# A nanobody on the helical face of an anti-sigma factor antagonist

The surface covered by this nanobody was a largely nonpolar patch on an anti-sigma factor antagonist from Eubacteriales, formed by helices and the short loops beside them. No binding was measured: the structures were predicted, and every outcome was inferred from them.

Target sequence, possibly one domain of the protein: MLELQTIVKGTDRMIELIGELDIATVDKFKTSVEEARQGATALILNMEKLSFVDSTGVGGLLNVIKSLKNDNIDVKIRNLSAEVYEVFDLLGLPMLLGREVFEQRE

Starting nanobody: QVQLVESGGGLVQPGGSLRLSCVDSRSLISLSVMNWYRQAPGKERELVAALFPGDLAFYADSVKGRFTISRDNAKNTVYLQMRDLKPEDTAVYYCNLILTRRFKLLPWGQGTQVTVSS

Numbering runs sequentially along each chain rather than by an antibody scheme. One side of the target patch comprised Val53, Asp54 and a helix bearing Ser55, Val58, Gly59 and Leu62. The other comprised Val87, Leu90, Leu91, Gly92, Met95 and Leu96. The nanobody met them with its three binding loops, CDR1 to CDR3, and part of its framework. Each variant was built on and compared with the parent, the best design up to that point.

## The CDR2 aromatics and position 98

The variant p.Phe52Ile underperformed the starting design in silico by a wide margin. In the parent, this CDR2 ring lay against target Val58, Gly59, Leu62 and Leu91, bridging both sides of the patch. With isoleucine, no reliable complex was predicted. A glycine in a helix leaves room for a flat ring to approach closely, and a branched aliphatic side chain probably could not cover the same area.

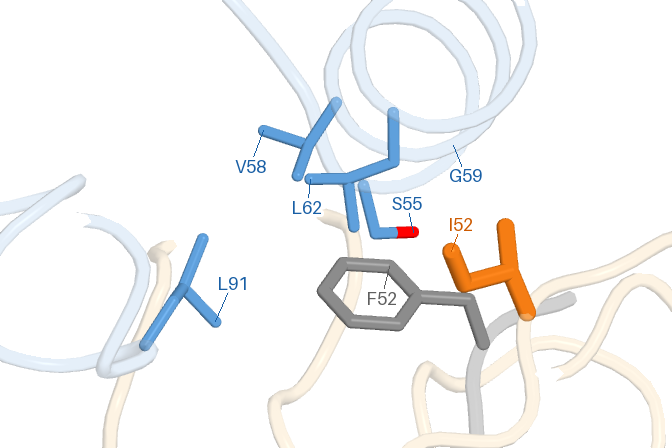
The p.Phe52Ile replacement near target Ser55, Val58, Gly59, Leu62 and Leu91, with the old side chain gray, the new one orange and target residues blue. Each close-up shows one of several predicted models, with close polar atoms joined by dashes; the text counts only contacts that most of the models share.

Next, p.Phe58Met + p.Ile98Trp greatly underperformed in silico. The binder's Phe58, in CDR2, had rested on target Leu62 and Leu96, and its Ile98, in CDR3, on Leu90 and Leu91. The variant had no dependable pose. Both sites stayed hydrophobic but changed shape, and their effects could not be separated here.

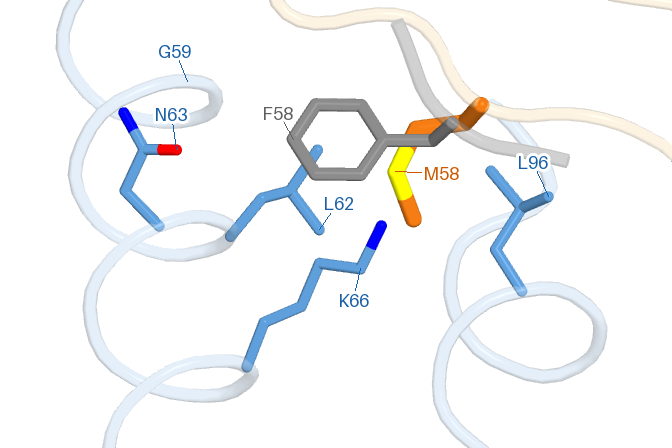
The p.Phe58Met replacement with target Gly59, Leu62, Asn63, Lys66 and Leu96.

On its own, p.Ile98Leu underperformed in silico. The packing against target Leu90 and Leu91 gave way to an uncertain binding mode. Leucine matches isoleucine in size but branches one carbon farther out, suggesting that this site was sensitive to shape as well as hydrophobicity.

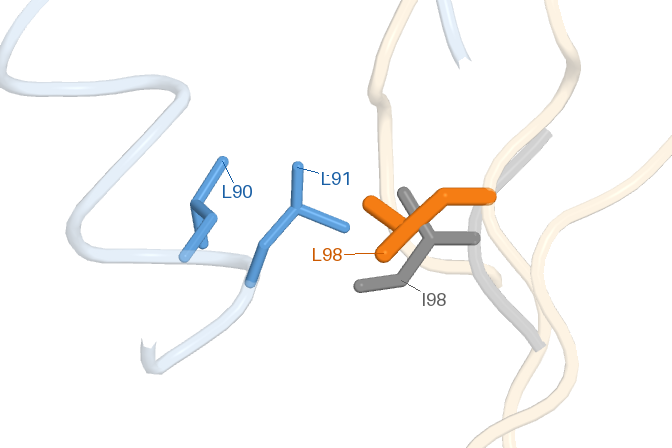
The p.Ile98Leu replacement beside target Leu90 and Leu91.

With p.Phe58Val, the nanobody also underperformed in silico and could not be placed confidently on the target. Valine is much shorter than phenylalanine and presumably offered less surface to target Leu62 and Leu96.

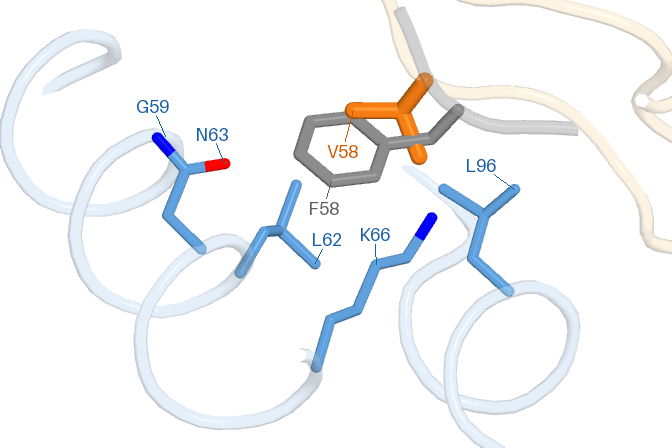
The p.Phe58Val replacement among target Gly59, Leu62, Asn63, Lys66 and Leu96.

## CDR3 beside target Leu90 and Ser55

The replacement p.Lys104Arg performed on a par with the parent in silico. Lysine and arginine, both long and positively charged, only grazed target Leu90, as befits a peripheral position. Elsewhere, the binder's framework Leu47 lost contact with target Gly92 at no evident cost. The parent was retained.

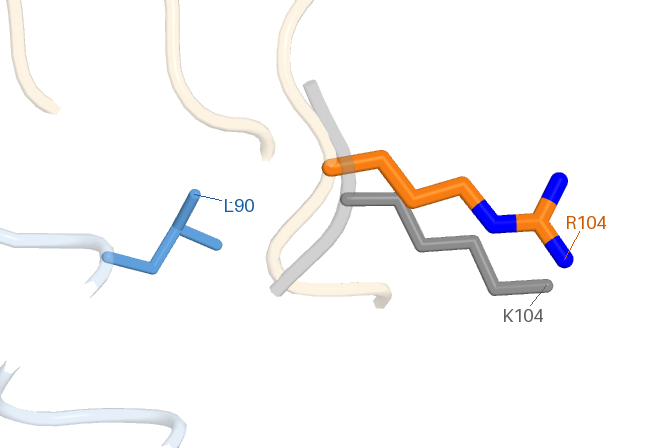
The p.Lys104Arg replacement near target Leu90.

One position along, p.Leu105Arg outperformed the parent in silico by a large margin. Leucine had simply packed against target Leu90, whereas arginine kept that contact and added a hydrogen bond to the same residue's backbone. Arginine combines an aliphatic stem with a hydrogen-donating tip, so it can engage both a nonpolar side chain and a carbonyl oxygen. That dual role probably explained the gain, and this variant became the parent.

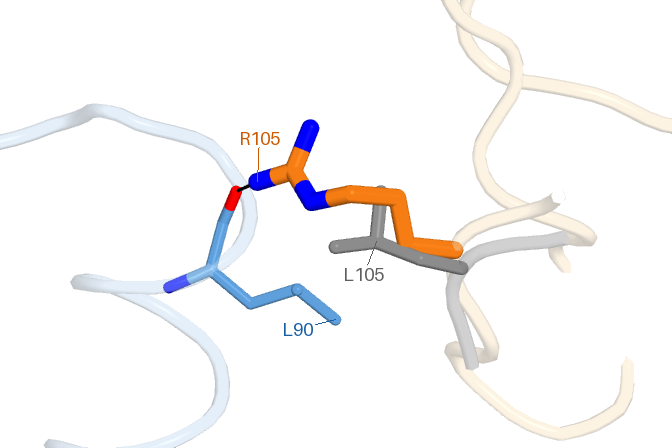
The p.Leu105Arg replacement against target Leu90.

Against this new parent, p.Thr100Ile underperformed in silico. Both residues at this CDR3 position touched target Ser55, so the contacts did not explain the decline. A small polar side chain may simply have been a better neighbor for serine.

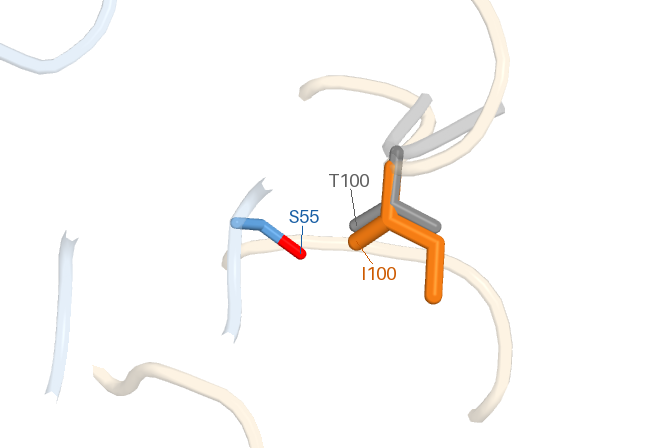
The p.Thr100Ile replacement next to target Ser55.

## CDR1 and CDR2 across the patch

The variant p.Phe52Gly underperformed heavily in silico. It removed the whole side chain that had spanned target Val58, Gly59, Leu62 and Leu91, and no credible pose emerged. Together with the isoleucine result, this suggested that the broad ring was an anchor for the interface.

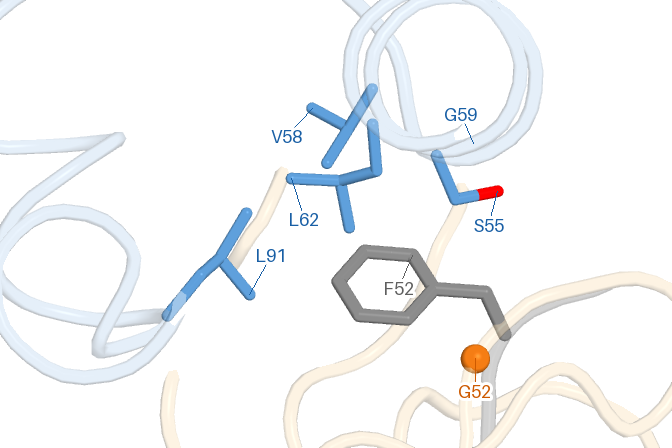
The p.Phe52Gly replacement with target Ser55, Val58, Gly59, Leu62 and Leu91.

The pair p.Val33Glu + p.Phe58Val markedly underperformed in silico. In CDR1, glutamate still touched target Leu91, as valine had, but set a negative charge against a hydrocarbon side chain. In this parent, the binder's Phe58 reached target Leu62, Asn63, Lys66 and Leu96; valine kept all but Asn63. The cost of shielding a carboxylate from water and the smaller surface at position 58 may both have contributed, although the glutamate was never tried alone.

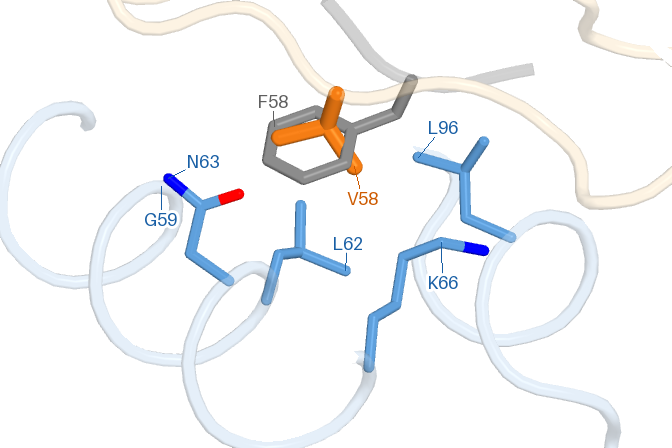
The p.Phe58Val replacement in the double variant, near target Leu62, Asn63, Lys66 and Leu96.

In CDR2, p.Pro53Leu underperformed in silico. Proline had sat against target Ser55, which leucine only brushed despite its greater size. The compact ring may have fitted better, or helped hold the loop in shape beside the binder's Phe52.

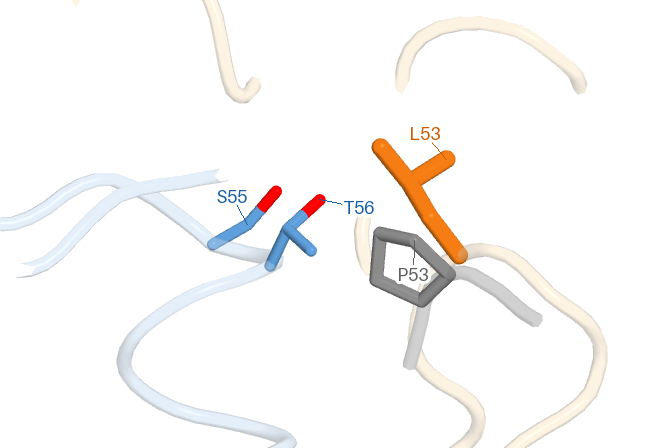
The p.Pro53Leu replacement near target Ser55 and Thr56.

Farther along that loop, p.Leu56Ile likewise underperformed in silico. Leucine's packing on target Gly59 was reduced to glancing contacts with Gly59 and Asn63. Branching nearer the backbone probably made it harder for the side chain to settle against the helix.

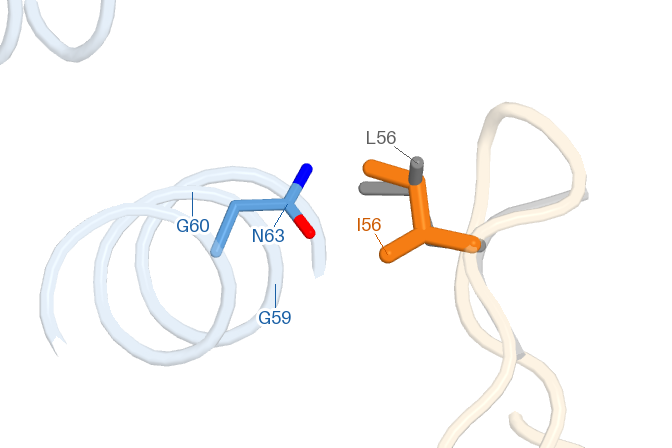
The p.Leu56Ile replacement facing target Gly59, Gly60 and Asn63.

## Contacts with the target's leucines

Combining p.Phe58Val + p.Ile98Lys gave a variant that severely underperformed in silico. Its pose was too uncertain to assign contacts. It shortened the side chain that had covered target Leu62, Asn63, Lys66 and Leu96, and put a charge where isoleucine had met Leu90 and Leu91. Either change could have disrupted the nonpolar packing, and their shares remained unresolved.

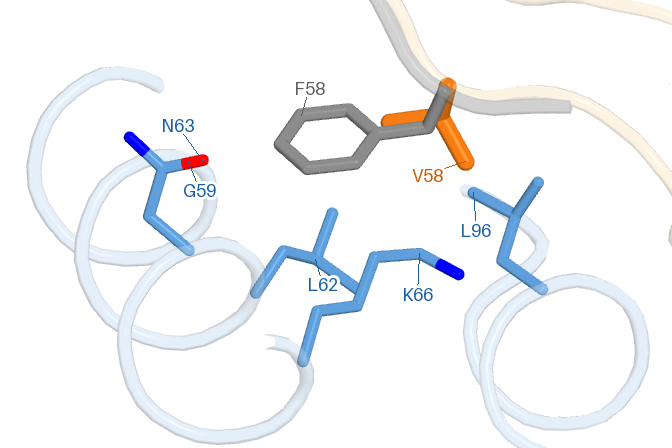
The p.Phe58Val replacement near target Leu62, Asn63, Lys66 and Leu96, with the variant laid onto the parent's pose.

With p.Arg105Trp, the design underperformed sharply in silico. Arginine had both packed on target Leu90 and hydrogen-bonded to its backbone, while tryptophan yielded no trustworthy complex. The rigid indole probably could not reproduce arginine's reach, and may have been too bulky for a site that had also accommodated leucine.

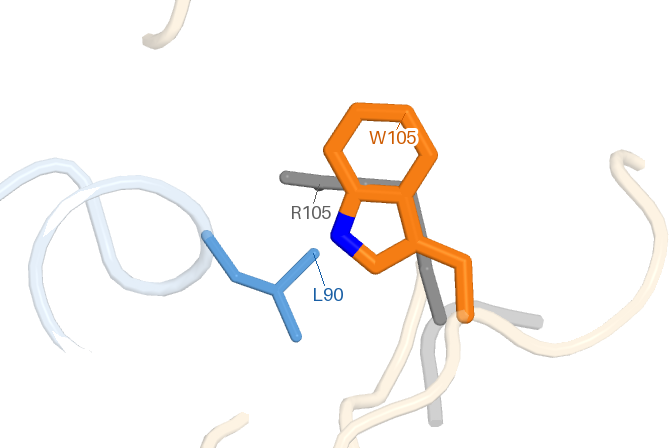
The p.Arg105Trp replacement beside target Leu90.

## Loop backbones and the CDR3 contact surface

The CDR1 replacement p.Met34Pro outperformed the parent in silico and was carried forward. Neither residue touched the target consistently, and the binder's Phe103 lost its contact with target Val53, so the contacts offered no explanation. Proline restricts the backbone and might have influenced how the neighboring Val33 was presented.

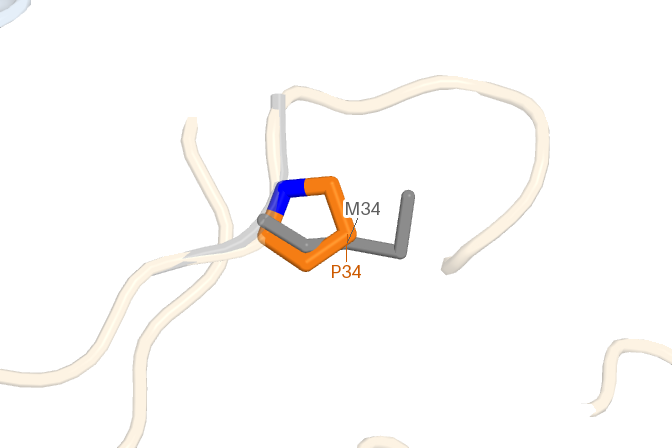
The p.Met34Pro replacement, with no target residue close enough to be drawn.

Added to that design, p.Ala57Gly + p.Arg102Pro outperformed it in silico and gave the next parent. Neither position made a lasting contact with the target before or after. Glycine could have allowed CDR2 to relax next to the binder's Phe58, and proline could have stiffened CDR3 next to its Phe103. These were only possibilities, and neither replacement could be credited individually.

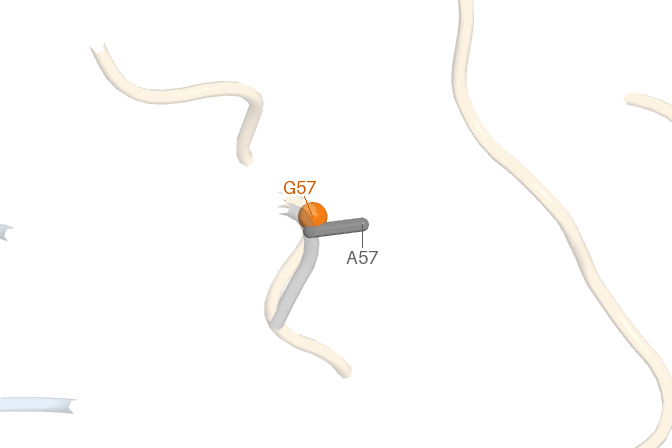
The p.Ala57Gly replacement, with no target residue near enough to be shown.

Introduced alone, p.Ile98Trp underperformed substantially in silico. Tryptophan kept isoleucine's contact with target Leu91 but lost Leu90. The binder's Val33 also parted from Leu91, and its Phe103 from Ser55. The large ring appeared to disturb neighboring packing, consistent with a site that needed isoleucine's particular shape.

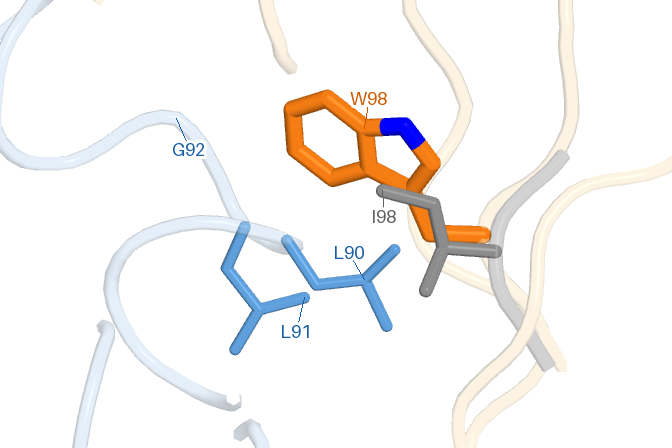
The p.Ile98Trp replacement near target Leu90, Leu91 and Gly92.

## The interface as a whole

The best design carried p.Met34Pro + p.Ala57Gly + p.Arg102Pro + p.Leu105Arg. It far outperformed the starting nanobody in silico, and its interface was predicted with confidence.

Final nanobody: QVQLVESGGGLVQPGGSLRLSCVDSRSLISLSVPNWYRQAPGKERELVAALFPGDLGFYADSVKGRFTISRDNAKNTVYLQMRDLKPEDTAVYYCNLILTRPFKRLPWGQGTQVTVSS

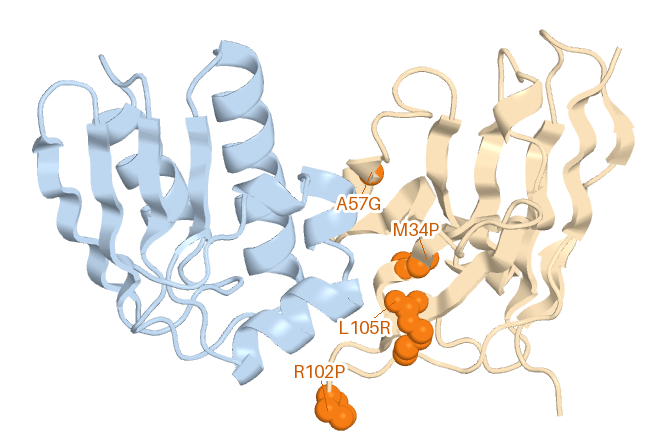
The whole final complex, with the target pale blue, the binder pale orange and the side chains that differ from the start as orange spheres.

The predictions favored a closely fitted hydrophobic core. The binder needed aromatic rings at position 52, over target Val58, Gly59, Leu62 and Leu91, and at position 58, over Leu62, Asn63 and Leu96. Isoleucine was preferred at position 98, against Leu90 and Leu91. The binder's Val33 and Phe103 also converged on target Leu91, with Phe103 extending to Asp54, Ser55 and Val87, while framework Leu47 covered Gly92, Met95 and Leu96. Leu47 and Phe103 were never varied.

Around that core, the predictions favored arginine at binder position 105, able to pack on target Leu90 and hydrogen-bond to its backbone. They also favored keeping Pro53, Leu56 and Thr100, and, away from direct contact, adopting Pro34 and the Gly57 and Pro102 pair. They argued against shrinking the CDR2 aromatics, placing tryptophan at 98 or 105, or assuming that leucine and isoleucine were interchangeable. Charges at 33 and 98 also looked best avoided, though they were seen only in combination with another replacement.